User: The target is an archease domain-containing protein from Parvarchaeum.

Target sequence: MERYILLKDEATADIAFIAYGKNVNQMFENAARAVYDIMINKNKVKGDIPIKFKVSSDSFESLLVKFINKILLYKDYKHIVIPMINVNIKEDYTLYCTAKGEKLTKLKDYFIADVKAVTMHELKIKKRKGLIECKVVLDI

Starting minibinder: MDKLYKEMKKIAEKLNLEEIKFMLRTLKQILTILKIMFKNNKDKDEDRAEFIHELMQYARQFIRAFEERLRKLKQ

The predicted pose of the binder on its target:
């Protein structure tokens, strides 16, 4: 089962992906993996820095944006990337995250792109063939 | 965030070429200031740094909306 697919963007310095899950938790986790894979070209990184955070919003779309923004904050502020992430999303759009991070300096040779922002551009979460999917456009 | 982004796109569609160029210059200057503020708050106040980082994300989305409009006006 595909966790995500990357979409070509020939006109701008953007990259997009579609992430899939059997439930909303899995779809968010796969979106986070897409963000990691865009930045870091090394698959077998586990990380050893424990990460916990909580974010809340009023919809799944805005929650996804806050979630990805938090991941980017760890990169921009703490210089930590997150290869392994687990989430538990409640019905009130509160997301609880536990994860393992890795220092970016240890992965500098594998750092291939810097994701600067997640955008609301064409952001959509929908059901497709019994799966939940999201389309996300990132500024690189 | 998504309501504010939608309103900003509506504003961008009403602006002429000169107004779009002005807004882009202003937003890029604001983003530069926010980057400096973010770095200056490193190791001082994590909550403040997170707030500034969120403002940077808003600025980047507004810049994107206005750059998209600029490309359409140049056609």
């Amino acid at each position: 089962m595909e966790r995500y697919i990357l979409l070509k963007d020939e006109a701008t310095a953007d990259i997009a992906f579609i992430a899939y899950g059997k439930n909303v938790n899995q779809m968010f986790e796969n979106a986070a993996r897409a963000v990691y894979d865009i930045m870091i070209n090394k698959n077998k990184v586990k990380g050893d820095i424990p990460i916990k955070f909580k974010v809340s919003s009023d919809s799944f779309e805005s929650l996804l944006v806050k979630f990805i923004n938090k991941i980017l904050l760890y990169k921009d502020y703490k210089h930590i990337v997150i290869p392994m992430i687990n989430v538990n999303i409640k019905e009130d759009y509160t997301l609880y995250c536990t994860a393992k991070g890795e220092k970016l300096t240890k992965l500098k040779d594998y750092f291939i792109a810097d994701v600067k922002a997640v955008t609301m551009h064409e952001l959509k979460i929908k059901k497709r063939k019994g799966l939940i999917e999201c389309k996300v456009v990132l500024d690189i | 965030m998504d309501k504010l982004y939608k309103e900003m796109k509506k504003i961008a569609e009403k602006l002429n070429l000169e107004e779009i160029k002005f807004m882009l210059r202003t937003l890029k200057q604001i983003l530069t200031i926010l980057k400096i503020m973010f770095k200056n708050n490193k190791d001082k106040d994590e909550d403040r740094a997170e707030f500034i980082h969120e403002l940077m994300q808003y600025a980047r989305q507004f810049i994107r909306a206005f750059e998209e409009r600029l490309r359409k006006l140049k056609q």

All structures and effects here come from computer prediction, and none has been confirmed by experiment.

In the first round, what does changing the binder's phenylalanine 38 to tyrosine do?

Expert: It makes a far poorer predicted binder. Phe38, in the binder's second helix, rests against the target's Leu73, Asp76 and Tyr77. Tyrosine adds only a hydroxyl, which may be hard to accommodate there, but the variant cannot be placed reliably on the target, so that is an inference. The starting sequence remains the working design.

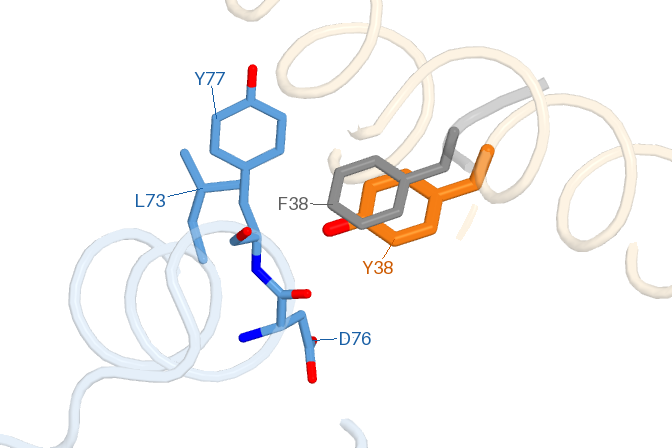
Phenylalanine 38 to tyrosine beside the target's Leu73, Asp76 and Tyr77, with the old side chain gray, the new one orange and target residues blue. Dashes in these pictures mark polar contacts in a single prediction; the text goes by what most predictions agree on, which may be fewer bonds.

User: What about phenylalanine 38 to arginine, together with glutamate 46 to valine?

Expert: Again the predicted binder is far poorer, with no dependable binding arrangement. Arginine puts a charge where the nonpolar ring sat. Valine, in the third helix, removes the acid that lay against the target's Tyr77 and formed a salt bridge with its Lys78. Either could be responsible, and neither is kept.

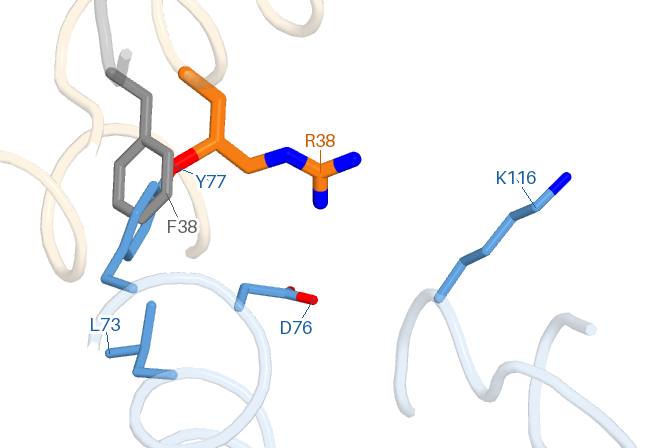
Phenylalanine 38 to arginine, with the target's Leu73, Asp76, Tyr77 and Lys116.

User: And glutamate 68 to alanine?

Expert: Predicted binding is about the same, so the working design stands. Glu68, in the third helix, only grazes the target's His121, and alanine makes no lasting contact. The binder's Arg64 also loses its salt bridge to the target's Asp139, at no evident cost.

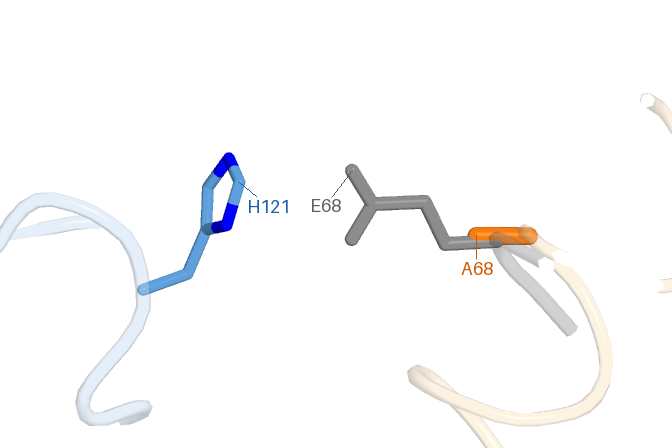
Glutamate 68 to alanine, near the target's His121.

User: How does glutamate 46 to aspartate fare?

Expert: This is a better predicted binder, and it becomes the working design. Aspartate keeps the negative charge on a shorter side chain. Yet it only brushes the target's Tyr77 and Lys78, where glutamate had packing and a salt bridge, and the binder's Gln57 loses contact with the target's Asn69. The contacts do not explain the gain.

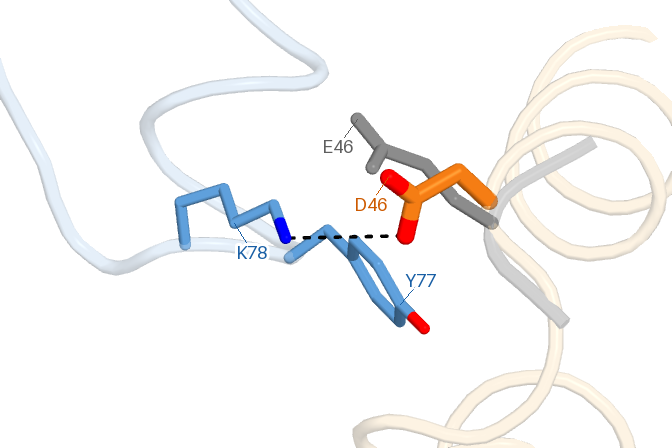
Glutamate 46 to aspartate, with the target's Tyr77 and Lys78.

User: What happens with methionine 1 to isoleucine?

Expert: The result is a poorer predicted binder, so methionine stays. Both residues, at the very start of the binder, lie against the target's Met120, and the binder's Gln57 even regains the target's Asn69. Flexible methionine may fit better than branched isoleucine, though the contacts show no clear cause.

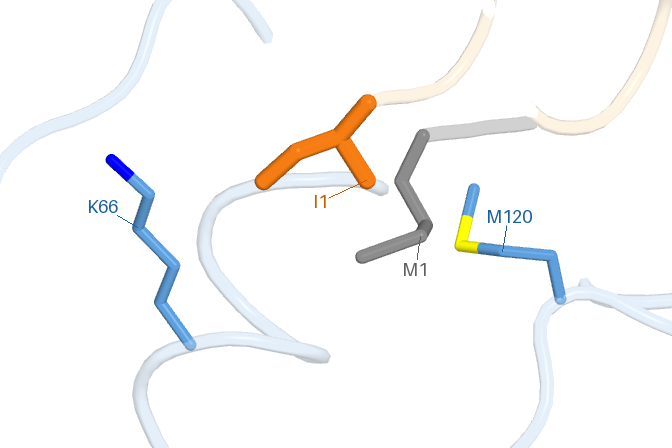
Methionine 1 to isoleucine, with the target's Lys66 and Met120.

User: Next is glutamate 50 to valine.

Expert: That gives a poorer predicted binder and is dropped. Glu50, in the third helix, forms a salt bridge with the target's Lys70 and packs against its Leu73. Valine still touches Leu73 but cannot pair with the lysine, and the binder's Phe38 loses its own contact with Leu73. Both losses plausibly contribute.

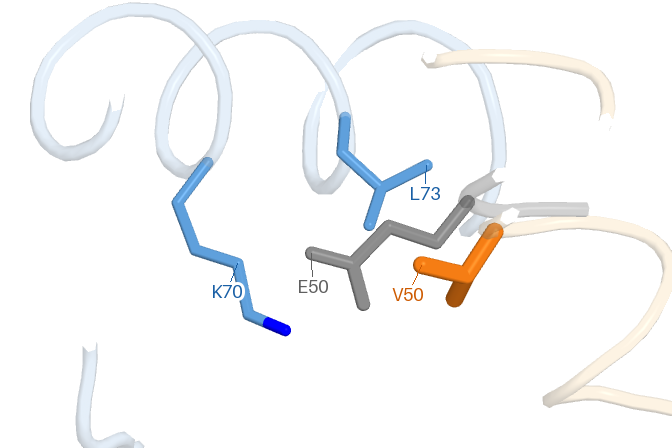
Glutamate 50 to valine, with the target's Lys70 and Leu73.

User: What if the next substitution is aspartate 46 to serine?

Expert: It is a poorer predicted binder, and Asp46 stays. Serine actually engages the target's Tyr77 more closely, through packing and a backbone hydrogen bond, while the binder's Lys42 gains contacts with the target's Tyr77 and His79. Added contacts evidently need not help. The missing negative charge near the target's Lys78 may matter more.

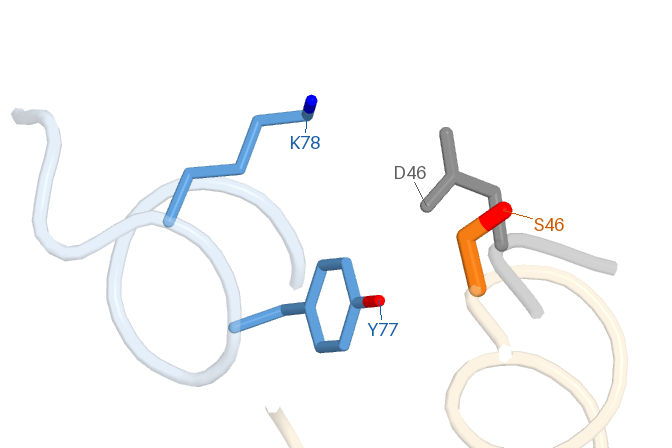
Aspartate 46 to serine, with the target's Tyr77 and Lys78.

User: How about alanine 49 to isoleucine with glutamine 61 to lysine?

Expert: Together they make a poorer predicted binder, so both are set aside. Both sit in the third helix. Isoleucine touches the target's Tyr77, as alanine does. Lysine keeps contact with the target's Thr119 but loses glutamine's packing on Met120 and its hydrogen bonds to the backbone of Val118 and Met120. Those losses are a likely cause, although the bulkier residue at 49 could also contribute.

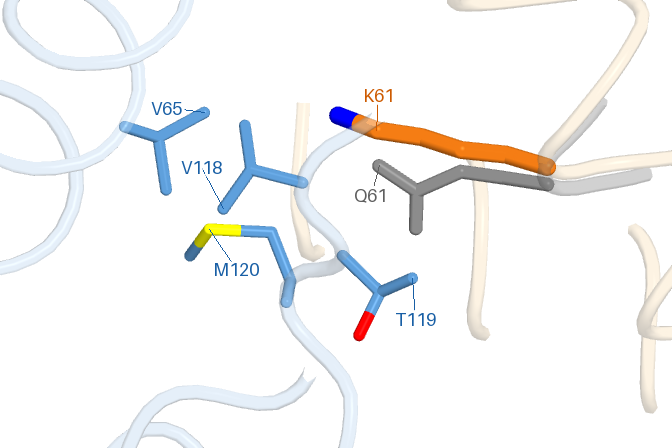
Glutamine 61 to lysine, with the target's Val65, Val118, Thr119 and Met120.

User: And aspartate 2 to phenylalanine, along with glutamate 68 to leucine?

Expert: The pair yields a better predicted binder and enters the working design. Asp2, in the first helix, touches only the target's Met120, whereas phenylalanine spreads across Glu61, Ser62, Val65, Met120 and Leu123. The binder's Met1 also reaches the target's Val65. Leu68 just skims the target's His121, where glutamate had no stable contact. Covering a largely nonpolar patch with a ring seems the likelier source of the gain, but neither substitution is tested alone.

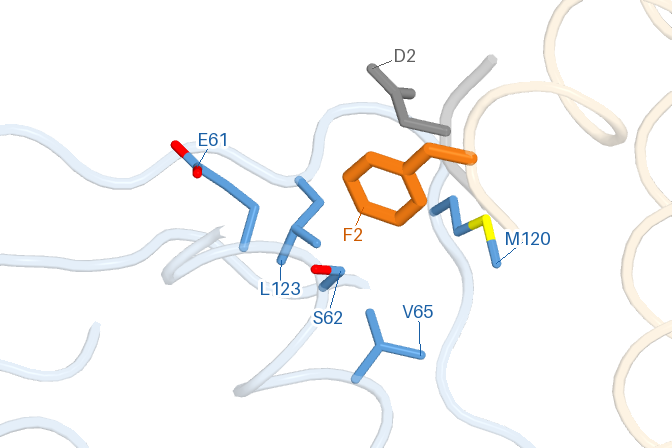
Aspartate 2 to phenylalanine, with the target's Glu61, Ser62, Val65, Met120 and Leu123.

User: What does glutamate 50 to aspartate do?

Expert: It produces a far poorer predicted binder, so Glu50 remains. Aspartate keeps the salt bridge to the target's Lys70 and the contact with Leu73, but no longer packs against the lysine. New contacts from the binder's Lys42 and Asp46 to the target's Tyr77 do not compensate. Given the valine result, this position seems to need length as well as charge, though the contacts hardly account for so large a drop.

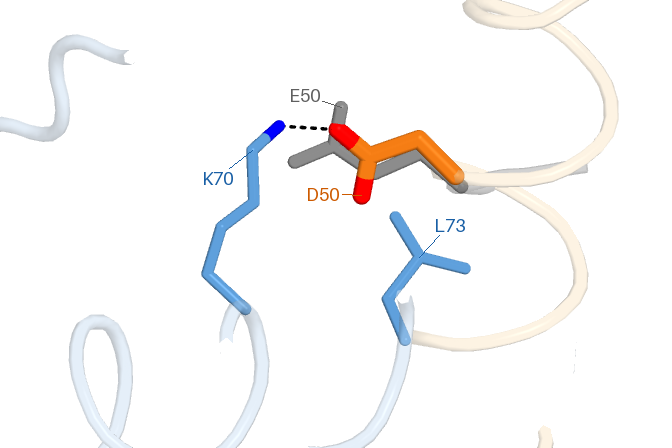
Glutamate 50 to aspartate, with the target's Lys70 and Leu73.

User: What about glutamine 61 to asparagine?

Expert: The working design takes this one, as it is a better predicted binder. The shorter amide preserves the hydrogen bonds to the backbone of the target's Val118 and Met120, and packs against Met120 as well as Thr119. Elsewhere, the binder's Arg60 gains a salt bridge to the target's Asp139, and its Asp46 settles against the target's Tyr77. Asparagine may offer the same bonding with a snugger fit.

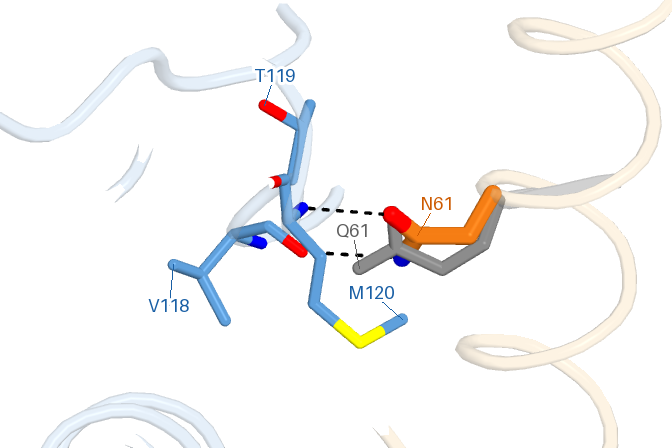
Glutamine 61 to asparagine, with the target's Val118, Thr119 and Met120.

User: And arginine 64 to histidine?

Expert: A better predicted binder results, and His64 is carried forward. Arg64, in the third helix, forms a salt bridge with the target's Asp14 and lies against His121. Histidine hydrogen bonds to Asp14 instead and packs against both Thr119 and His121. The binder's Arg60 loses its bridge to the target's Asp139, while its Phe2 picks up the target's Ser62. A compact polar ring appears to suit this spot better than a long charged chain.

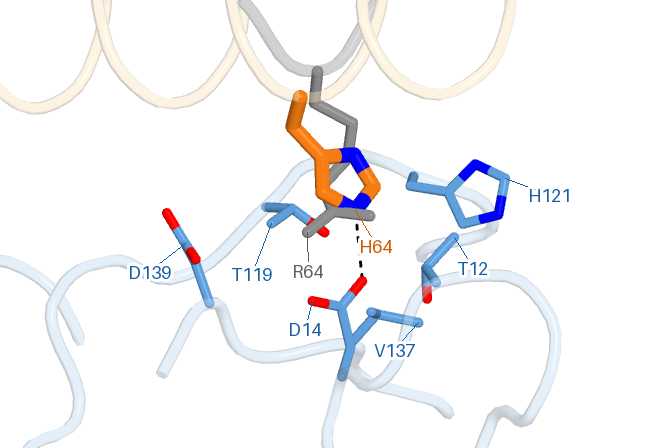
Arginine 64 to histidine, with the target's Thr12, Asp14, Thr119, His121, Val137 and Asp139.

User: How does isoleucine 20 to valine compare?

Expert: It is an equally good predicted binder, more or less, and is not adopted. Neither residue at this second-helix position makes sustained contact with the target, so trimming a methyl group probably leaves the interface alone.

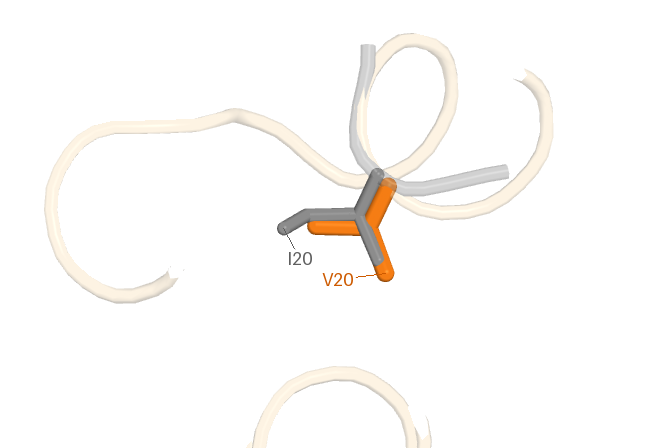
Isoleucine 20 to valine, with no target residue near enough to draw.

User: What about glutamate 54 to asparagine?

Expert: Predicted binding hardly moves, and Glu54 stays. Although it belongs to the third helix, which supplies much of the interface, neither it nor asparagine holds on to the target. The binder's His64 adds packing against the target's Asp14, without apparent benefit.

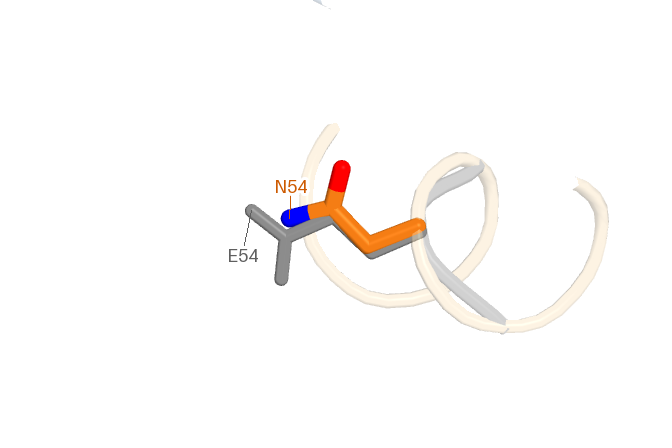
Glutamate 54 to asparagine, with no target residue within drawing range.

User: And aspartate 43 to glycine with aspartate 47 to glutamate?

Expert: They give a comparable predicted binder, and neither is kept. Position 43, in the loop before the third helix, makes a backbone hydrogen bond with the target's Tyr77, which survives with glycine. Neither acid at position 47, within that helix, engages the target consistently.

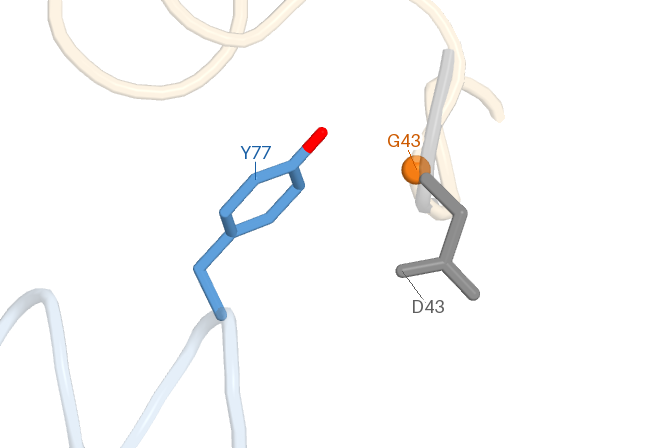
Aspartate 43 to glycine, beside the target's Tyr77.

User: What comes of leucine 4 to alanine?

Expert: The predicted binder is neither better nor poorer, so Leu4 remains. It sits close to Phe2 in the first helix, but neither leucine nor alanine has a regular partner on the target.

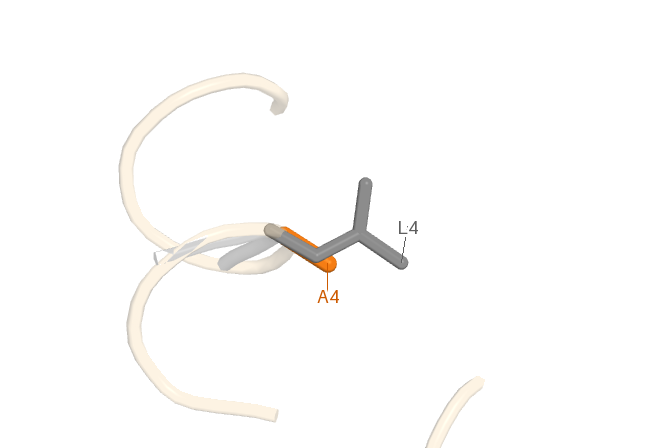
Leucine 4 to alanine, with no target residue close enough to show.

User: And glutamate 7 to lysine?

Expert: This is a similar predicted binder, leaving the working design as it is. The charge reverses at a first-helix position where neither residue keeps contact with the target. The binder's Tyr5 gains a hydrogen bond to the backbone of the target's His121, with no clear effect.

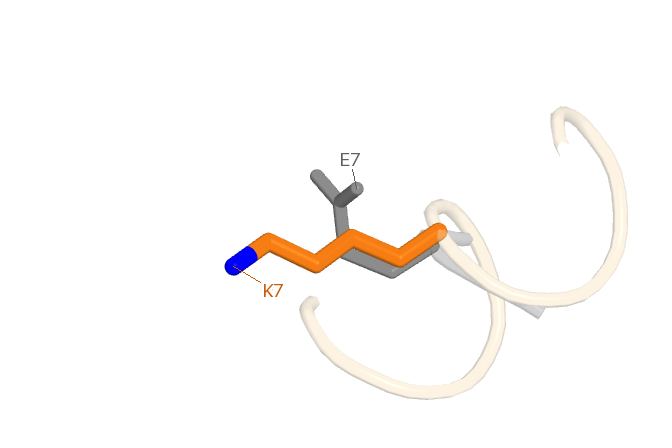
Glutamate 7 to lysine, with no target residue nearby to draw.

User: Which design comes out best overall?

Expert: The working design with aspartate 2 to phenylalanine, glutamate 46 to aspartate, glutamine 61 to asparagine, arginine 64 to histidine and glutamate 68 to leucine. It is a far better predicted binder than the start, with a confidently modelled interface.

Final sequence: MFKLYKEMKKIAEKLNLEEIKFMLRTLKQILTILKIMFKNNKDKDDDRAEFIHELMQYARNFIHAFELRLRKLKQ

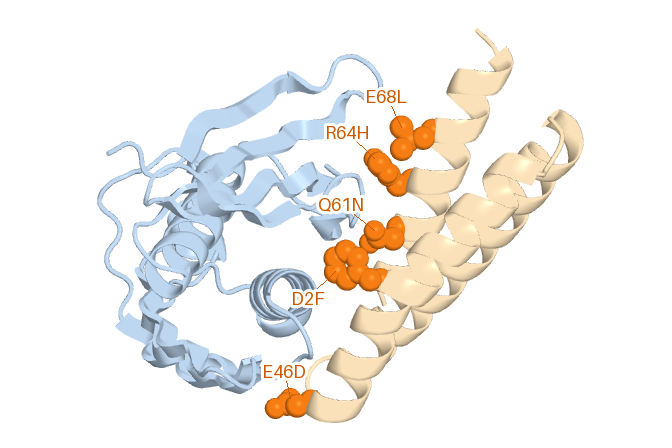
The whole final complex, with the target pale blue, the binder pale orange and side chains that differ from the start as orange spheres.

User: So what does this target want from a binder?

Expert: Along the target helix bearing Lys70, Leu73 and Tyr77, the predictions favor phenylalanine at binder position 38, a long acid at 50 and a short acid at 46. In the final model, Asp46 hydrogen bonds to the target's Tyr77 and pairs with its Lys78.

Around the target's Thr119, Met120 and His121, they favor compact hydrogen-bonding side chains: asparagine at binder position 61 and histidine at 64. They also favor methionine at 1 and probably a large nonpolar ring at 2, whose benefit is not separated from that of Leu68. Between these regions, the binder's His53 bonds to the target's Asp76, while its Gln57 and Arg60 meet the target's Lys116 and Ala117, though no round tests alternatives there.

The predictions argue against tyrosine at binder position 38, valine or aspartate at 50, serine at 46 and isoleucine at 1, and less certainly against arginine at 38 and lysine at 61. The substitutions tried at positions without steady target contact offer no predicted gain.